The target is the PTS lactose/cellobiose transporter subunit IIA from Bacillota.

Target sequence: MDTYETAFTLILNAGNSKSKSLMAIEEARDFNFDEAVSLIKEAREDLKSAHQTQTELIQGEARGEKSELSLILVHAQDHLTTAMIMIDQAEEFLNIYRLLSKVIKKEDLEG

Starting nanobody, numbered sequentially along the chain: QVQLQESGGGLVQSGGSLRLSCAASRNIDSIEAIGWYRQAPGNQRELVASILSDGFIIYVDSVKGRFTISRDIAENTVYLQMNSLNPEDTAVYYCKGYVNERGTTKAYWGKGTQVTVSS

A model of the two together, with the target as the first chain:
């Protein structure tokens, strides 16, 4: 398995997840909560395949396969970690906007 | 959607240098990754070098120290400076861009540019 292509795929999947987390926050700000929840779910699914790929790399290293501690894999891990944090943050923003929607309207937030 | 146009290929003697250019139809700092791939006759297309939107650069071992990838954001262009070329570098070189479109990554290829290194 090509280590560069694997790490590259991890980075791209993390990027998809980050993008969806930001989109979820934008939808939540507009009080579009069903769409925001759907986007958060999709962001988690993007990371699910990245986690599986990471697990396969770790298991291969434990079996004595090639040494893969390269800068690209370290960089890919940074992207995966930040994507996970962004999902958690998007959920908290969703919770905050849900509470706000019970006492104010969207237009009041801008004004 | 992005269009990628390679240029700068040609015939060069062993030990020589070439600079490839990949012009993008949109702002390259909004493209997640732009990279160079090559395909020699009878082989699969392989990664050569790539630059990510955050500036992180990737080289494969066979070109490390000889090739330099760079970008000019103002010109929407990514470059591959190829030094110390040898006949094994002979291939069609392709530019590939990865674009995040509404949370989904899509890949776009250029048409390719031929690099031929004579002994």
């Amino acid at each position: 398995m090509d280590t560069y292509e694997t790490a590259f795929t991890l980075i791209l999947n993390a990027g998809n997840s980050k993008s969806k987390s930001l989109m979820a926050i934008e939808e939540a700000r507009d009080f579009n909560f069903d769409e925001a929840v759907s986007l958060i779910k999709e962001a988690r699914e993007d990371l699910k395949s990245a986690h599986q790929t990471q697990t396969e790399l770790i298991q291969g290293e434990a079996r004595g396969e090639k040494s893969e501690l390269s800068l690209i894999l370290v960089h890919a891990q940074d992207h995966l970690t930040t994507a996970m944090i962004m999902i958690d943050q998007a959920e908290e923003f969703l919770n905050i906007y849900r509470l706000l929607s019970k006492v104010i309207k969207k237009e009041d937030l801008e004004g | 959607q992005v269009q990628l146009q390679e240029s700068g290929g040609g015939l060069v003697q062993s030990g020589g240098s070439l600079r490839l250019s990949c012009a993008a139809s949109r702002n390259i700092d909004s493209i997640e990754a732009i990279g160079w791939y090559r395909q020699a006759p009878g082989n699969q297309r392989e990664l050569v070098a790539s630059i990510l939107s955050d500036g992180f650069i990737i080289y494969v071992d066979s070109v490390k120290g000889r090739f330099t990838i760079s970008r000019d954001i103002a010109e929407n262009t990514v470059y591959l400076q190829m030094n110390s070329l040898n006949p094994e570098d002979t291939a069609v070189y392709y530019c590939k861009g990865y674009v995040n479109e509404r949370g989904t990554t899509k890949a776009y290829w250029g048409k390719g540019t031929q690099v031929t290194v004579s002994s």

All structures and outcomes here are computed predictions, and none was measured in a laboratory.

## Variant 1: R102L+G103V

Both mutations fell in the binder's CDR3, where Arg102 grazed the target's Met23 and the backbone of Gly103 hydrogen-bonded to the target's Lys20. The variant was predicted to be a far worse binder than the starting design, which remained the reference. It could not be placed reliably on the target. Valine may have denied the loop a conformation open to glycine, although the arginine mutation could also have contributed.

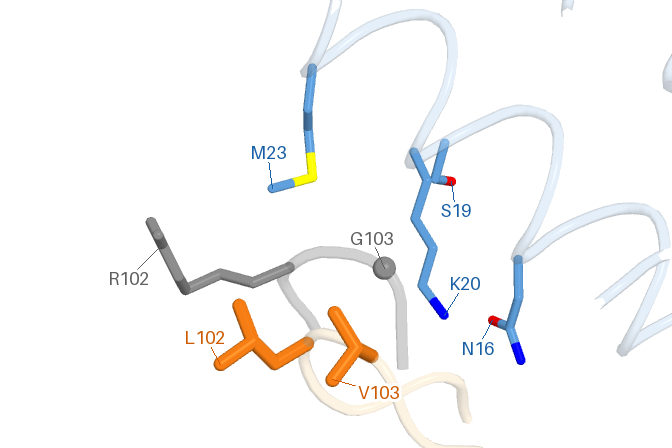
R102L+G103V near the target's Asn16, Ser19, Lys20 and Met23, with old side chains in gray, new ones in orange and target residues in blue. Here and below, any dashes link polar atoms that lie close in one sampled model; the description keeps to bonds found in a majority of the models.

## Variant 2: F56W

Phe56, in the binder's CDR2, lay against the target's Leu71, Ile72 and His75. Built from the reference, the tryptophan variant came out neither stronger nor weaker in predicted binding, and it was not kept. Trp56 met the same target residues. This largely hydrophobic patch apparently had room for a bigger ring but offered it nothing extra.

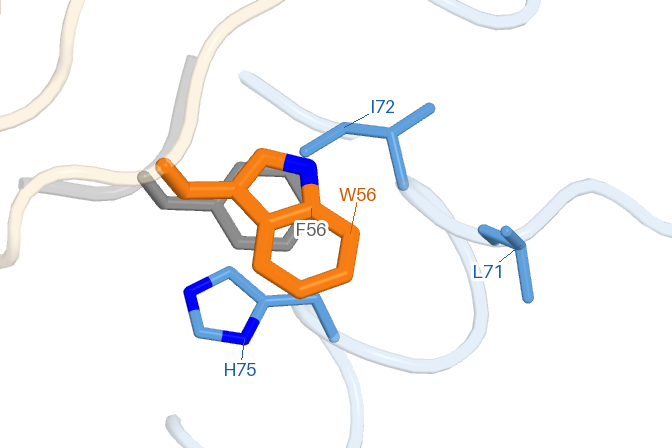
F56W beside the target's Leu71, Ile72 and His75.

## Variant 3: S50W+F56S

In CDR2, the binder's Ser50 only brushed the target's Phe8, while Phe56 covered the target's Leu71, Ile72 and His75. The modelled interaction suffered, and the reference stood. No dependable binding geometry emerged. Serine would leave the hydrophobic patch uncovered, and tryptophan might crowd Phe8, so either mutation could have been responsible.

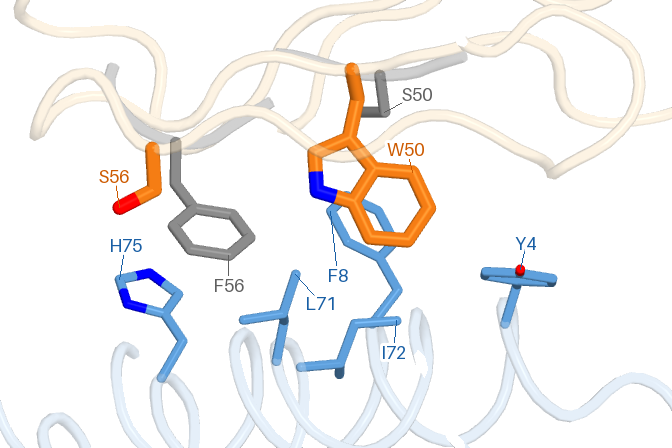
S50W+F56S with the target's Tyr4, Phe8, Leu71, Ile72 and His75.

## Variant 4: A33W+N100L

The binder's Ala33, in CDR1, rested on the target's Phe8, and Asn100, in CDR3, hydrogen-bonded to the target's Asn16 and Ser19. Together the mutations made the binder bind no differently in the prediction, and neither was retained. Trp33 still touched Phe8, and Leu100 leaned on Asn16 and Ser19 without hydrogen bonding. Packing may have substituted for the polar contacts, or a gain at one position may have masked a loss at the other.

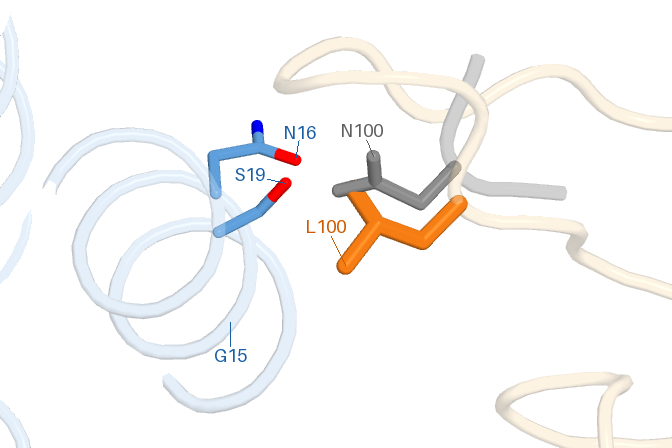
N100L beside the target's Gly15, Asn16 and Ser19.

## Variant 5: E32P+A33V

These CDR1 neighbours, Glu32 and Ala33, touched the target's Leu12 and Phe8, respectively. The prediction was that the variant may well bind just as before, so the reference was unchanged.

Pro32 and Val33 kept the same partners, suggesting that the glutamate's charge was dispensable. Elsewhere, the binder's Lys96 formed a salt bridge with the target's Glu5, which the binder's Tyr98 also reached. Hydrogen bonds were lost from the binder's Tyr59, Asn100 and Gly103 to the target's Tyr4, Ser19 and Lys20, respectively. These gains and losses perhaps cancelled.

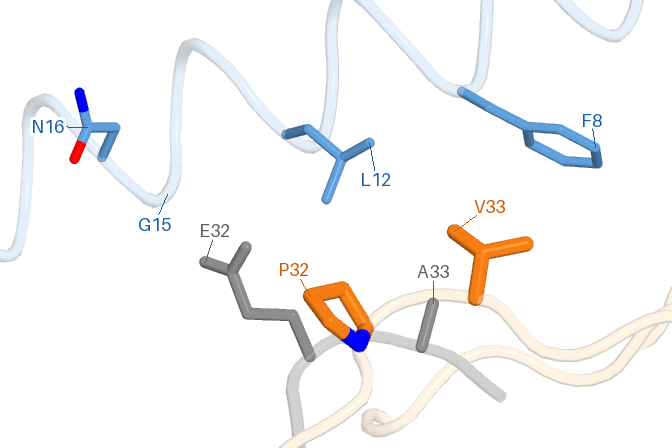
E32P+A33V with the target's Phe8, Leu12, Gly15 and Asn16.

## Variant 6: Y98K

Tyr98, in the binder's CDR3, sat against the target's Phe8 and Leu12. Relative to the reference, lysine weakened the predicted association and was discarded. The variant's position on the target was uncertain. A flexible, charged side chain was probably a poor replacement for a broad ring on such a nonpolar surface.

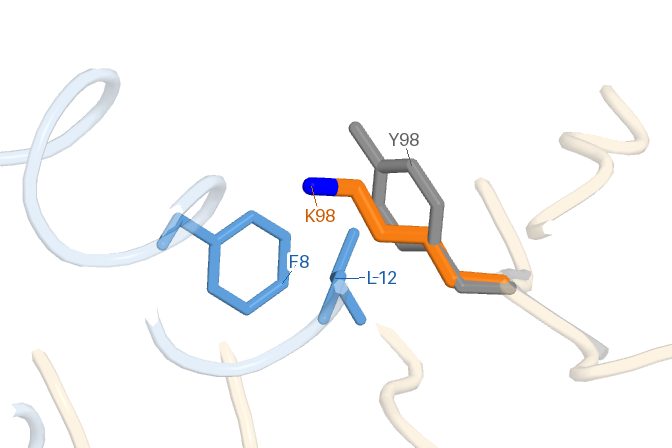
Y98K laid onto the earlier design's pose, beside the target's Phe8 and Leu12.

## Variant 7: L52M+F56L

Within CDR2, Leu52 contacted the target's Phe8 and Ile11, and Phe56 contacted the target's Leu71, Ile72 and His75. This variant was computed to be a worse binder than the reference and was set aside. It yielded no trustworthy complex, although both replacements were hydrophobic. A preference for a ring at position 56 would fit the tryptophan, serine and leucine results, but the last two were each accompanied by another mutation.

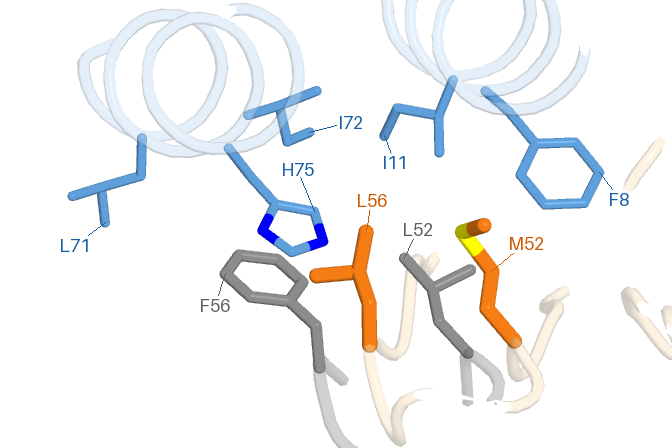
L52M+F56L with the target's Phe8, Ile11, Leu71, Ile72 and His75.

## Variant 8: G103Y

This mutation put tyrosine in place of the CDR3 glycine whose backbone bonded to the target's Lys20. Built from the reference, the variant was by far the weaker predicted binder and was dropped. It found no well-defined place on the target. With Arg102 intact, the loss could be assigned to position 103, where a side chain may distort the loop or obstruct its approach to the target helix.

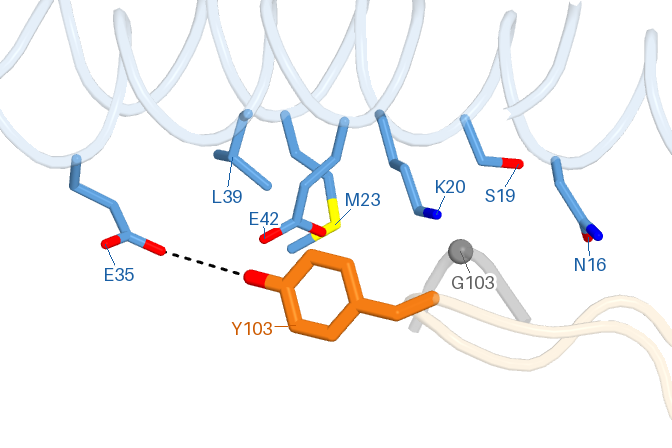
G103Y near the target's Asn16, Ser19, Lys20, Met23, Glu35, Leu39 and Glu42.

## Variant 9: D54Y+T105S

The binder's Asp54, in CDR2, hydrogen-bonded to the target's His75 and His79. Thr105, in CDR3, touched the target's Leu12 and bonded to the target's Asn16 through both backbone and side chain. The predicted interaction suffered badly, and neither mutation was kept.

The model could not settle on an arrangement for the complex. Tyrosine seems ill suited to replace a compact carboxylate between histidines, while serine keeps threonine's hydroxyl but lacks the methyl that may help it meet Leu12. The two effects could not be separated.

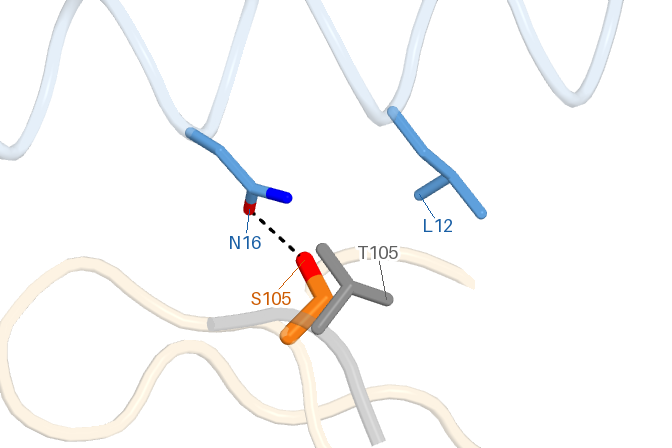
T105S beside the target's Leu12 and Asn16.

## Variant 10: G103H

Histidine replaced the binder's Gly103, the backbone partner of the target's Lys20. The mutation made the binder bind worse in the prediction, and glycine was retained. The binding mode was unresolved. A smaller, more polar ring than tyrosine's still carried a cost, consistent with a need for glycine's small size or backbone freedom.

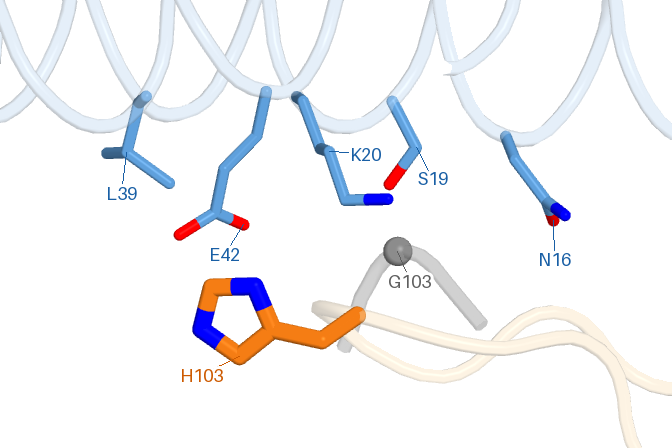
G103H laid onto the earlier design's pose, near the target's Asn16, Ser19, Lys20, Leu39 and Glu42.

## Variant 11: D54E+Y59F

Both mutations were conservative ones in CDR2. Asp54 bonded to the target's His75 and His79, and Tyr59 bonded through its backbone to the target's Tyr4. By the prediction, the variant may well bind less avidly than the reference, which stayed in place.

No reliable docking was obtained. Phenylalanine should still permit a backbone hydrogen bond, so suspicion fell on glutamate, whose extra methylene could misplace the carboxylate. Neither mutation was tested alone, however.

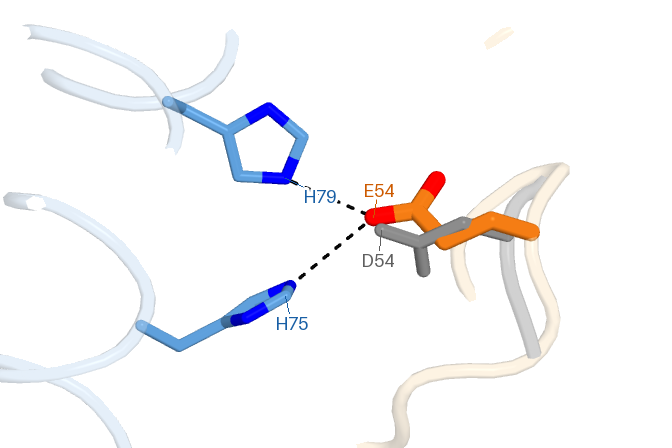
D54E beside the target's His75 and His79.

## Variant 12: G103F

Phenylalanine was next substituted for the binder's Gly103, at the backbone contact with the target's Lys20. Relative to the reference, it weakened the modelled association and was not adopted. The variant's placement was again doubtful. Polar and nonpolar replacements had now both fared poorly, pointing to space or loop geometry as the likely constraint, though nothing visible explained why tyrosine cost more than phenylalanine.

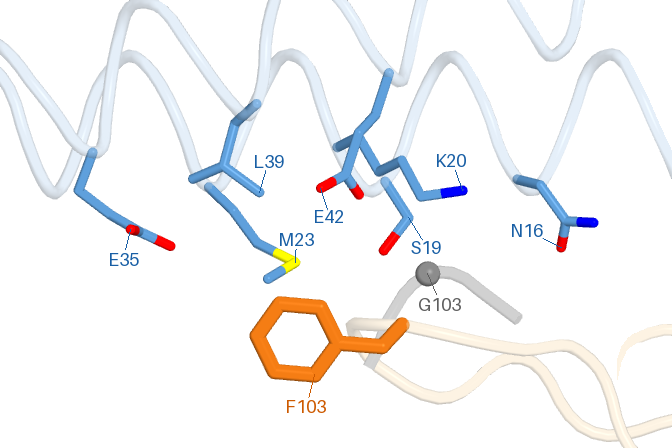
G103F laid onto the earlier design's pose, near the target's Asn16, Ser19, Lys20, Met23, Glu35, Leu39 and Glu42.

## Variant 13: T104D+T105E

In the binder's CDR3, Thr104 made only glancing contact with the target's Asn16, whereas Thr105 hydrogen-bonded to it and touched the target's Leu12. The variant was predicted to be a worse binder, leaving the starting design as the reference. Its orientation on the target could not be established. Both variants lacking Thr105 had lost ground, hinting that threonine suits this mixed polar and nonpolar spot, but the aspartate might share the blame here.

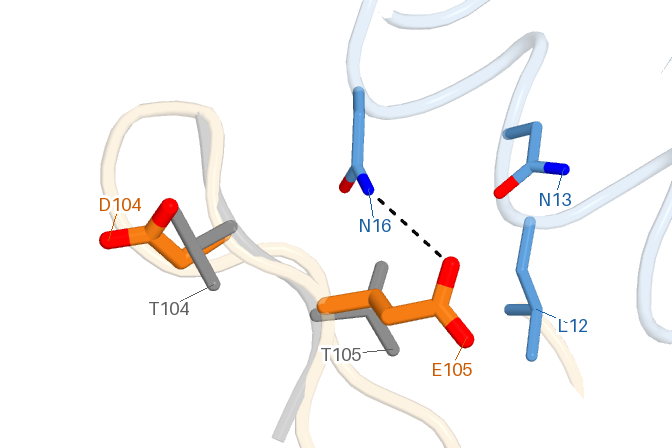
T104D+T105E with the target's Leu12, Asn13 and Asn16.

## Variant 14: Y59I

The binder's Tyr59, at the end of CDR2, engaged the target's Tyr4 through a backbone hydrogen bond. Built from the reference, the isoleucine variant was the stronger predicted binder and became the new reference.

Ile59 lost that bond and only skimmed the target's Tyr4 and Glu68. Elsewhere, the binder's Tyr37 came against the target's Glu5, and the binder's Lys64 formed a salt bridge with Glu68. The benefit was therefore probably indirect. Isoleucine favors extended strands and may have subtly changed how this face of the nanobody sat.

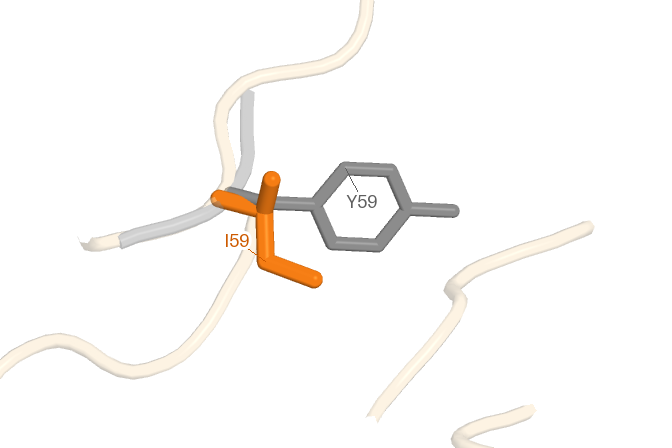
Y59I, with no target residue close enough to be drawn.

## Variant 15: I58Y+N100D

The binder's Ile58, in CDR2, touched the target's Tyr4, Phe8 and Ile72, while Asn100, in CDR3, bonded to the target's Asn16 and Ser19. The computed interaction benefited, and both mutations joined Y59I in the reference.

Tyr58 kept Tyr4 and Ile72 but gave up Phe8. Asp100 bonded to Ser19 and the backbone of Asn16. The binder's Ser50 gained a hydrogen bond to Tyr4, while its Val60 left Tyr4 and its Tyr37 lost contact with the target's Glu5. A broader ring at 58 or a stronger hydrogen-bond acceptor at 100 could each account for the gain.

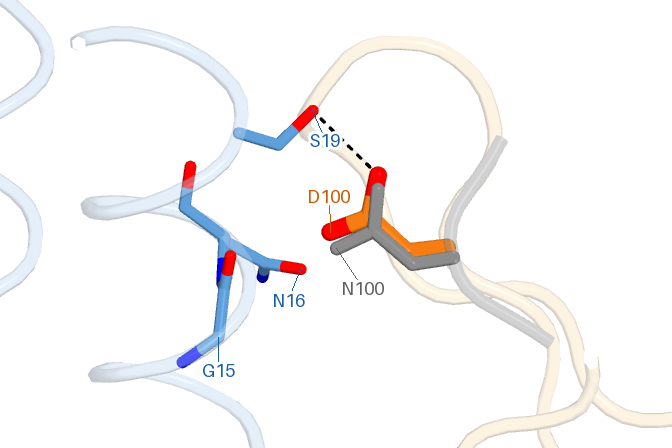
N100D beside the target's Gly15, Asn16 and Ser19.

## Variant 16: D100T

Threonine replaced the binder's Asp100, which bonded to the target's Ser19 and Asn16 backbone. The mutation made the binder bind far worse in the prediction, so aspartate stayed.

Thr100 scarcely reached either residue, and the binder's Gly103 lost its backbone bond to the target's Lys20. Missing hydrogen bonds may not be the whole explanation, since leucine had been tolerated here alongside A33W. Asparagine, aspartate and leucine all branch farther from the backbone than threonine, so reach and shape probably mattered too.

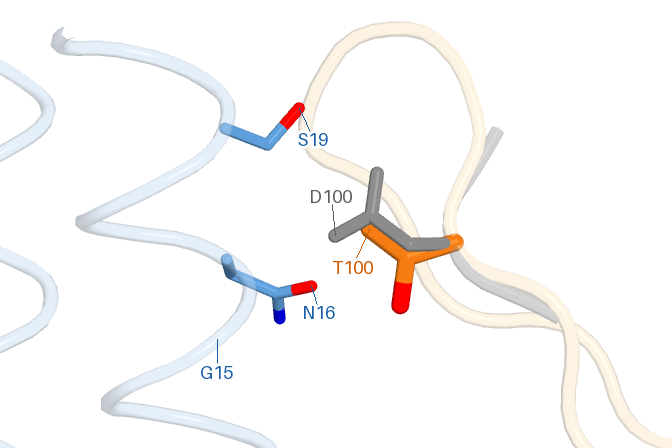
D100T beside the target's Gly15, Asn16 and Ser19.

## Variant 17: A33I+T104K

The binder's Ala33, in CDR1, touched the target's Phe8, and Thr104, in CDR3, grazed the target's Asn16. With these mutations, the prediction indicated, the binder may well bind far more avidly, and the variant became the reference.

Ile33 spanned Phe8 and the target's Leu12, while Lys104 remained marginal to Asn16. The binder's Leu47 and Ser50 settled against Phe8, as its Leu52 withdrew from that ring and Ser50 lost its bond to the target's Tyr4. Isoleucine may have filled the space over Phe8 and Leu12 better than tryptophan or valine had in earlier pairs. Without single mutants, though, a contribution from lysine could not be excluded.

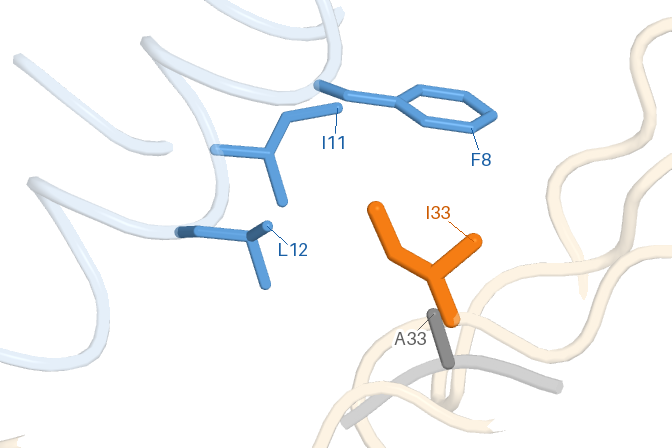
A33I beside the target's Phe8, Ile11 and Leu12.

## The final design

The best design carried A33I+I58Y+Y59I+N100D+T104K. It had a confidently modelled interface and was predicted to bind far better than the starting nanobody.

Final sequence: QVQLQESGGGLVQSGGSLRLSCAASRNIDSIEIIGWYRQAPGNQRELVASILSDGFIYIVDSVKGRFTISRDIAENTVYLQMNSLNPEDTAVYYCKGYVDERGKTKAYWGKGTQVTVSS

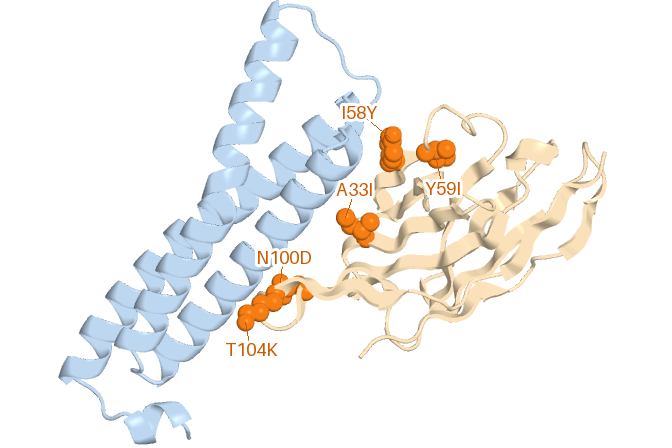
The whole final complex, with the target in pale blue, the binder in pale orange and side chains that differ from the start as orange spheres.

## What the target wants

The predictions favored hydrophobic cover over the target's Phe8, Ile11 and Leu12, supplied chiefly by the binder's Ile33, Leu47, Leu52 and Tyr98. Aromatic rings suited the adjoining surface, with the binder's Phe56 (or tryptophan) on the target's Leu71, Ile72 and His75, and its Tyr58 on the target's Tyr4, Leu69 and Ile72. Isoleucine was preferred at binder position 59 despite making little direct contact.

Around this core, the predictions favored compact polar side chains: the binder's Asp54 for the target's His75 and His79, Asp100 for the target's Ser19, and Thr105 for the target's Asn16 and Leu12. Glycine was preferred at binder position 103, where the backbone bonded to the target's Ser19 and Lys20. The binder's Asp61 ended up near the target's Glu68, a possible repulsion that went untested.

The clearest things to avoid in the binder, on these predictions, were bulky residues at 103, threonine at 100 and lysine at 98. Replacing Asp54 or Thr105, or removing the ring at 56, also looked unfavorable, though that evidence came only from paired mutations.